Mutations in a minibinder against a bifunctional adenosylcobalamin biosynthesis protein

The target is a bifunctional adenosylcobalamin biosynthesis protein from Gammaproteobacteria.

Target sequence: MKKNLVIGGVRSGKSRYAEKTAQEYATQLGLPVVYIATAEAFDDEMKSRIERHKHTRPKQWQTIESGPKLVDSLNAIEETCIILIDCLTVWLNNCLYYQQIDWQEEKQRFLDWLARTKHAVIMVSNEVGFSITPDNALARQFADEQGWLNQDVARIASTVTFTIAGIPHELKHD

Starting binder, the first parent: NIREEVEEKLEAVEEIIEEYGEDDPDIQSAAEEVKEALRDGASDEAIERALRKLFNLFAMFLSED

Predicted starting complex, target first:
């Protein structure tokens, strides 16, 4: 089934476009949507941001809060569905800073899952390379890993869409 | 050593947020918590926890529609 990568900057409309795409897939295929929230609510500030996102989604969508354990959460999904992952950028950040796991191993596990999965998958990711000036090693590492993740996912994805100013533009399609 | 790393990370986040021209009160509050922890001589664990909170909020800011 289709694997769609949606890339955009801050306030580009990437999540809204991905949600619209997931709803269109659900209608066309007659399948439920499972929303994967990669952020974890560890305090009231995070809860507020997560709840703001949540109220804009259809109530019938199941939400799974994966945090850094994205692949473990994905593997627990048994019935064929439409998976919306929002977002890979927060997942990368969690793996690099929050939980100190082996990022390269987790990335490879995700890419292997993505290549073999029978679910329809929509993935939201950020473009950070336009705006980040990497004058320190940590900012450079984050920017590099985000860019490499986007490239690796894009090689597997059937469709890649860039959103800018709320306008989607397809960079890749089958 | 950890204090130098924390200051570098804090500056990186502040520079990126300033480039977007946005005042995010949650990120500003988290950045101030890191600065207070450094000033007050908090434990390395407390400083690291404050910094991780800041980076999580920053990643969510990058994800905003």
């Amino acid at each position: 089934m289709k694997k769609n990568l949606v890339i955009g900057g801050v306030r580009s409309g990437k999540s809204r476009y991905a949600e619209k795409t997931a709803q269109e897939y659900a209608t066309q295929l007659g399948l439920p949507v499972v929303y994967i929230a990669t952020a974890e609510a560890f305090d009231d500030e995070m809860k507020s941001r997560i709840e703001r996102h949540k109220h804009t989604r259809p109530k019938q969508w199941q939400t799974i809060e994966s945090g850094p354990k994205l692949v473990d959460s994905l593997n627990a999904i048994e019935e064929t569905c439409i998976i919306l992952i929002d977002c890979l950028t927060v997942w990368l950040n969690n793996c690099l800073y929050y939980q100190q796991i082996d990022w390269q191993e987790e990335k490879q596990r995700f890419l292997d899952w993505l290549a073999r999965t029978k679910h329809a998958v929509i993935m939201v990711s950020n473009e950070v390379g336009f705006s980040i000036t990497p004058d320190n090693a940590l900012a450079r590492q984050f920017a590099d890993e985000q860019g490499w993740l986007n490239q690796d996912v894009a090689r597997i994805a059937s469709t890649v869409t860039f959103t800018i100013a709320g306008i989607p533009h397809e960079l890749k399609h089958d | 050593n950890i204090r130098e790393e924390v200051e570098e990370k804090l500056e990186a986040v502040e520079e990126i947020i300033e480039e977007y021209g946005e005042d995010d009160p949650d990120i500003q509050s988290a950045a101030e918590e890191v600065k207070e922890a450094l000033r007050d001589g908090a434990s390395d664990e407390a400083i690291e926890r404050a910094l991780r909170k800041l980076f999580n909020l920053f990643a969510m800011f990058l994800s905003e529609d």

All structures and outcomes described here are computed, and none has been measured experimentally.

In step 1, the binder bearing E15->Y/E22->D is predicted to engage the target about as tightly as the parent does. Y15 rests against target P134, ending a like-charge pairing with target D135, while the shorter D22 loses the salt bridge to target R11. Gain and loss may cancel, and the parent is kept.

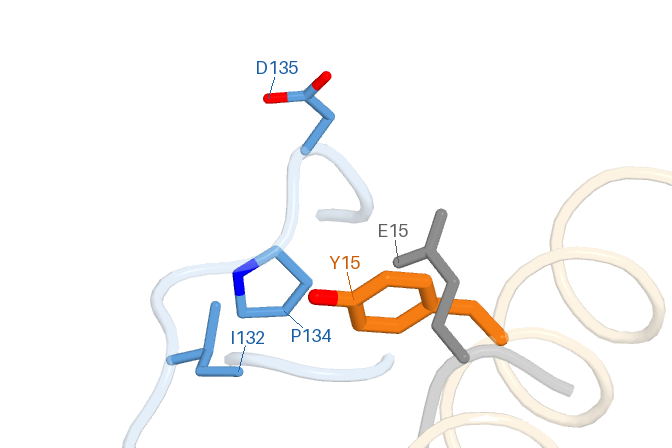
Binder E15->Y near target I132, P134 and D135, with the old side chain gray, the new one orange and target residues blue. These views use one predicted model apiece and draw its polar contacts as dashes; the text counts only contacts that most of the models share.

Step 2, I27->V/L62->M, is computed to be roughly neutral for binding and is not adopted. Binder position 27 has no lasting target contact in either form. L62 meets target F142 and makes a backbone hydrogen bond to K14, whereas M62 only grazes target V10, K14, N126 and V128.

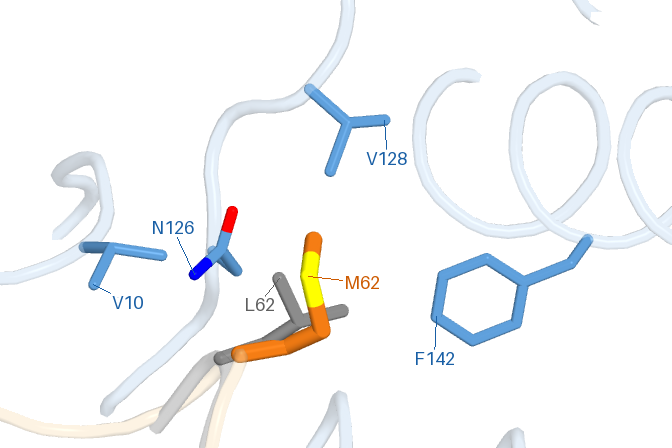
Binder L62->M with target V10, N126, V128 and F142.

On the prediction for step 3, I27->Q/L62->W would leave binding much the same. Q27 makes no stable contact. The large W62 ring keeps target F142 and reaches V10, T89, N126, V128, S131 and I132, but this wider footprint brings no evident benefit. The parent stays.

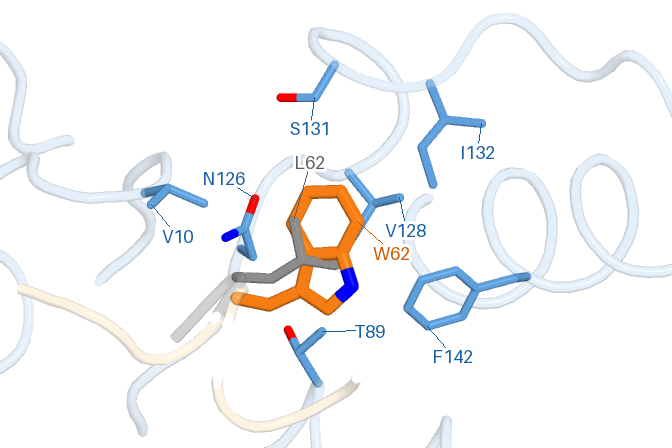
Binder L62->W among target V10, T89, V128, I132 and F142.

According to the prediction for step 4, the F55->L/L62->M variant binds about as well as the parent, which is retained. L55 preserves the contacts with target Y97 and N93, suggesting that an aromatic ring is dispensable there. M62 now lies against target N126 and forms a backbone hydrogen bond with it.

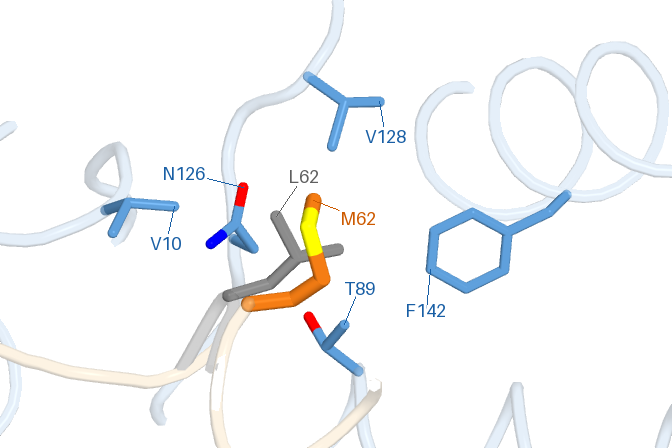
Binder L62->M with target V10, T89, N126, V128 and F142.

Step 5 models L62->W/D65->Q, which appears to impair binding and is discarded. The parent's terminal D65 hydrogen-bonds along the target backbone from R11 to R16, and backbone amides generally suit a carboxylate. Neither new residue can be placed reliably, so contacts do not explain the loss. W62 is tolerated in step 3, which points to Q65 or the combination.

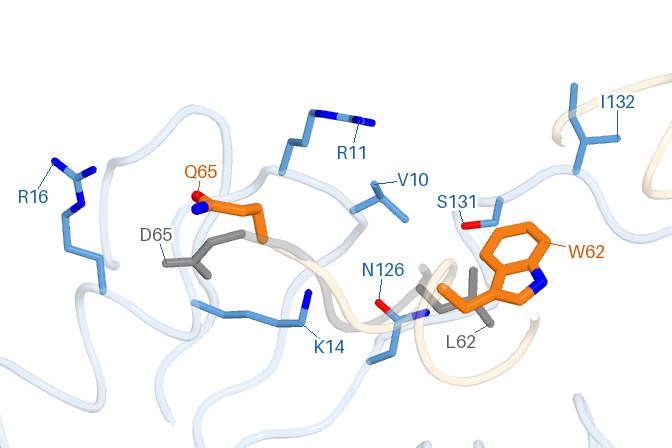
Binder L62->W/D65->Q near target V10, R11, K14, R16 and N126.

Next to the parent, the D26->E/D65->Q variant of step 6 is expected to bind about equally well. E26 retains the salt bridge to target R49. Q65 keeps the backbone pairing with target R11 to G13 but loses the hydrogen bonds to K14, S15 and R16. Since Q65 is tolerated here, the loss in step 5 may reflect the combination. The parent is unchanged.

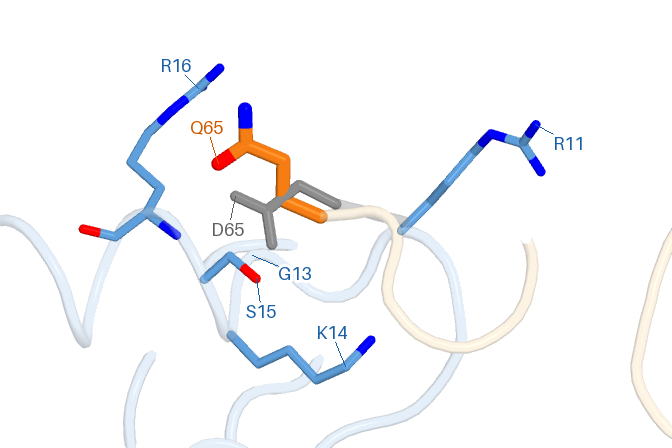
Binder D65->Q beside target R11, G13, K14, S15 and R16.

In step 7, the binder bearing A12->N/R52->I is predicted to hold the target about as tightly as the parent, and is set aside. Originally, A12 brushes target N136 and A139, and R52 leans on target Y98. The placement of both replacements is uncertain, leaving the result unexplained.

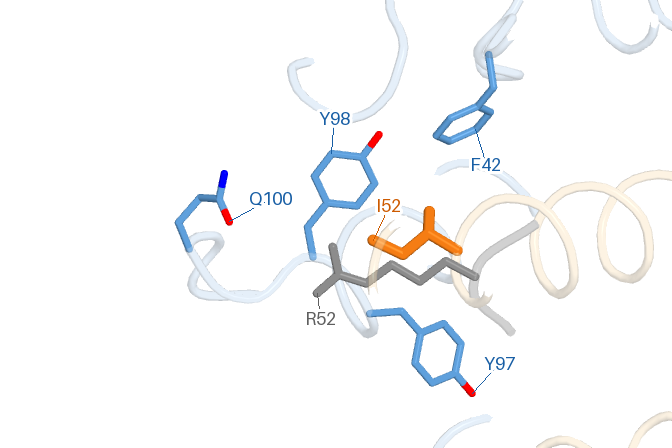
Binder R52->I with target F42, Y97, Y98 and Q100.

Step 8, L62->H/D65->E, is a computed downgrade to binding and is dropped. Neither side chain has a well-defined position. Histidine is more polar than leucine and glutamate longer than aspartate, so, as in step 5, changing both positions may unsettle the binder's tail.

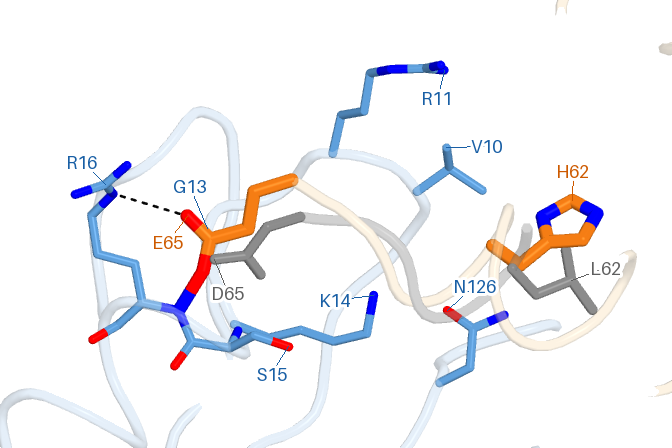
Binder L62->H/D65->E near target V10, R11, K14, R16 and N126.

On the prediction for step 9, E8->K/E19->L would make little difference to binding. Binder position 8 only skims target N136 with either charge. Position 19 exchanges contact with target S131 for a nonpolar contact with I132. Neither mutation is retained at this step.

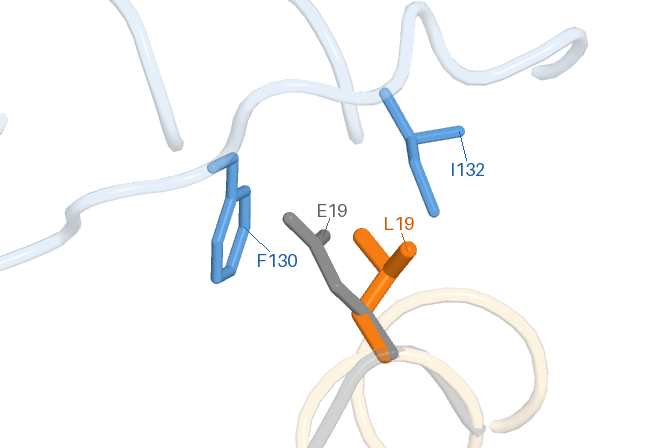
Binder E19->L near target F130 and I132, with the old binder superimposed on the new pose.

According to the prediction for step 10, the Y20->F/F58->H variant binds much like the parent, which stays. Removing the Y20 hydroxyl removes a hydrogen bond to target S131, apparently at little cost. Binder position 58 has no persistent target contact before or after.

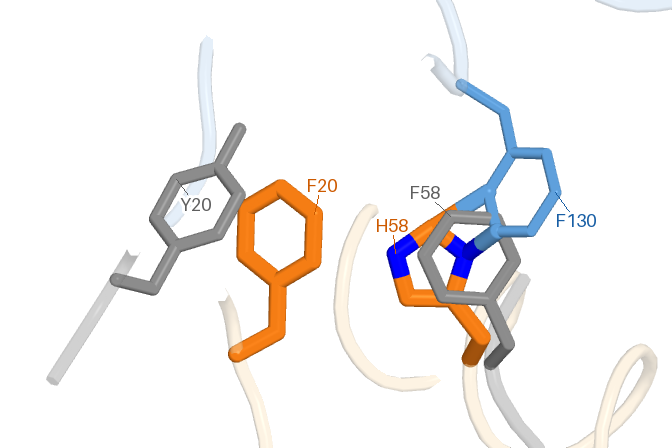
Binder Y20->F/F58->H near target F130, with the old binder superimposed on the new pose.

Step 11 models D24->E/S63->L, which appears to enhance binding greatly. The small S63 makes only glancing contacts, whereas L63 settles against target H53, D86, C87 and V90, plausibly filling an underused hollow. The longer E24 shifts its salt bridge from target R49 to R11. Elsewhere, binder E8 and E15 gain hydrogen bonds to target N136 and D135, respectively, while binder K53 loses its salt bridge to target D43. The two mutations' shares cannot be separated, and both enter the new parent.

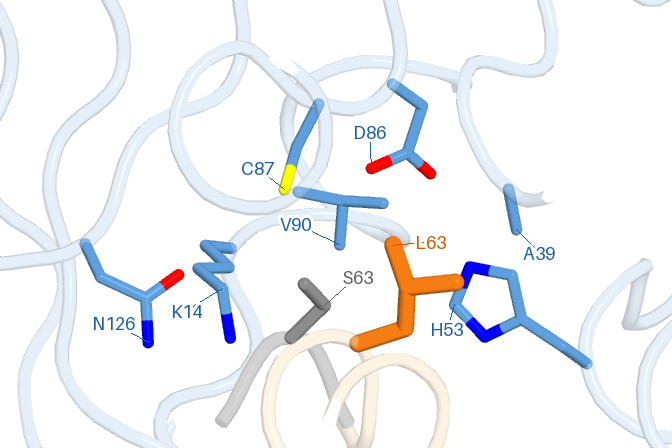
Binder S63->L among target H53, D86, C87 and V90.

Next to this parent, the E19->L/E24->L variant of step 12 is expected to bind better. L19 gives up hydrogen bonding to target S131 and lies across F130, I132 and P134, a nonpolar patch suited to leucine. Binder Y20 also gains contact with target F130. L24 loses the salt bridge to target R11, which suggests that this bridge is dispensable. Because E19->L brings no gain in step 9, any benefit from it seems to depend on the surrounding sequence. This variant becomes the parent.

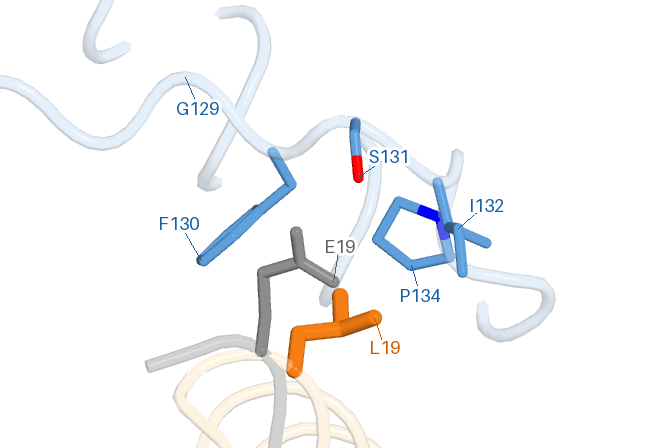
Binder E19->L with target F130, S131, I132 and P134.

In step 13, the binder bearing E8->T/L63->V is predicted to engage the target far less tightly than the parent does. The shorter V63 still touches target C87 and V90 but no longer reaches D86. T8 keeps the backbone hydrogen bond to target N136 but loses L138. This fits a need for leucine's reach at position 63, although T8 may contribute. The pair is rejected.

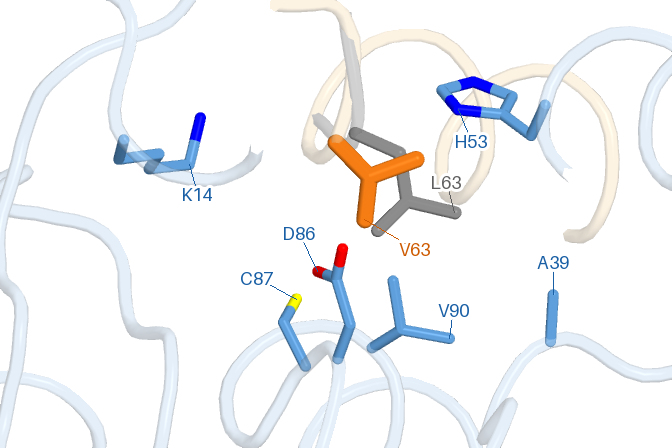
Binder L63->V among target H53, D86, C87 and V90.

Step 14, K9->R/E22->N, is a large computed downgrade to binding and is not kept. K9 lies along target Y97 and L138 and hydrogen-bonds to the Y97 backbone, whereas R9, despite its equal charge, hardly meets either. Neutral N22 forfeits the salt bridge to target R11. That bridge also disappears in step 1 without net harm, hinting at a role for K9, though the parents differ.

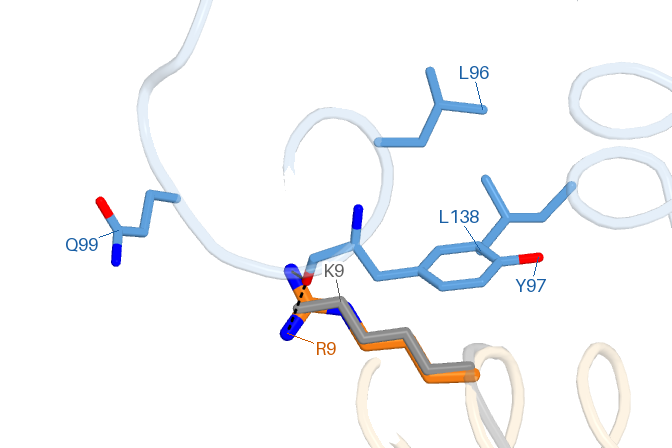
Binder K9->R near target L96, Y97, Q99 and L138.

On the prediction for step 15, E5->D/A12->T would make binding much weaker, so the parent stands. D5 gains a hydrogen bond to target Q99, and T12 adds one to target N136 while staying against L138 and A139. However, binder E8, K9 and E15 lose contacts with target N136, L138 and D135, respectively. The branched threonine may displace the first helix, although its effect is not isolated.

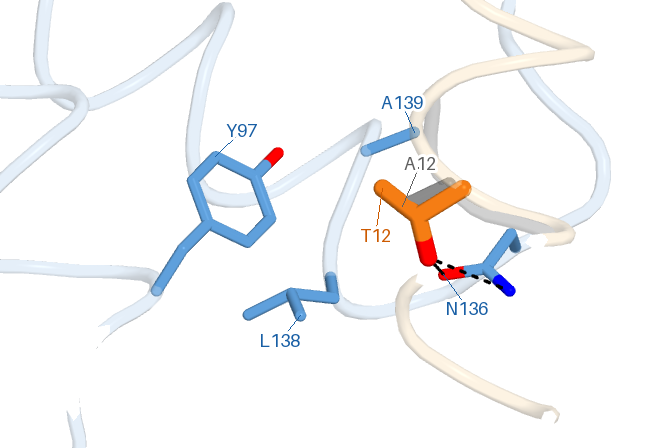
Binder A12->T beside target Y97, N136, L138 and A139.

According to the prediction for step 16, the K9->M/L19->Y variant binds far worse than the parent, and it is discarded. M9 still touches target Y97 but lacks the amine that bonds to its backbone, and loses L138. The bulkier Y19 retains only I132 of the target's nonpolar patch, and binder I16 and Y20 both lose target F130. Either mutation could account for the decline.

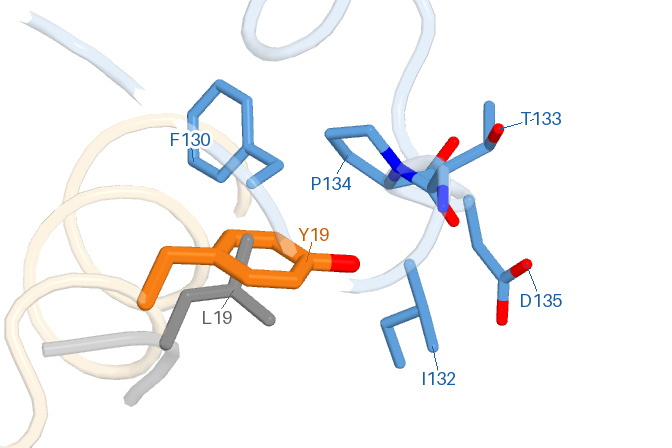
Binder L19->Y with target F130, I132, P134 and D135.

The best design is that of step 12, which carries E19->L/D24->L/S63->L relative to the start. It is predicted to bind far better than the starting binder, and its interface is modeled with confidence.

Final sequence: NIREEVEEKLEAVEEIIELYGEDLPDIQSAAEEVKEALRDGASDEAIERALRKLFNLFAMFLLED

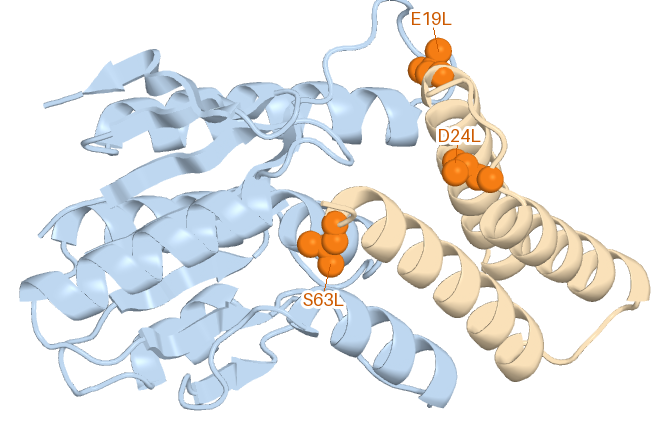
The final complex, with the target pale blue, the binder pale orange and side chains that differ from the start as orange spheres.

The predictions favor nonpolar side chains of fitting size at two sites: binder L63 against target D86, C87 and V90, and binder L19 against target F130, I132 and P134. They also favor keeping binder E8, K9 and a small A12 beside target Y97 and N136 to A139. In the modeled complex, the binder's third helix lays F55, F58 and M60 on target Y97, F142 and M46, respectively, while its acidic tail, E64 and D65, hydrogen-bonds along target R11 to R16. Binder position 24 appears to need no charge.

The predictions disfavor variants that shorten binder position 63, replace K9, put tyrosine at 19 or threonine at 12, or alter 62 and 65 together. Each of these preferences is inferred from paired mutations. Across the series, a locally added contact or hydrogen bond does not ensure better predicted binding, particularly when neighboring contacts are lost.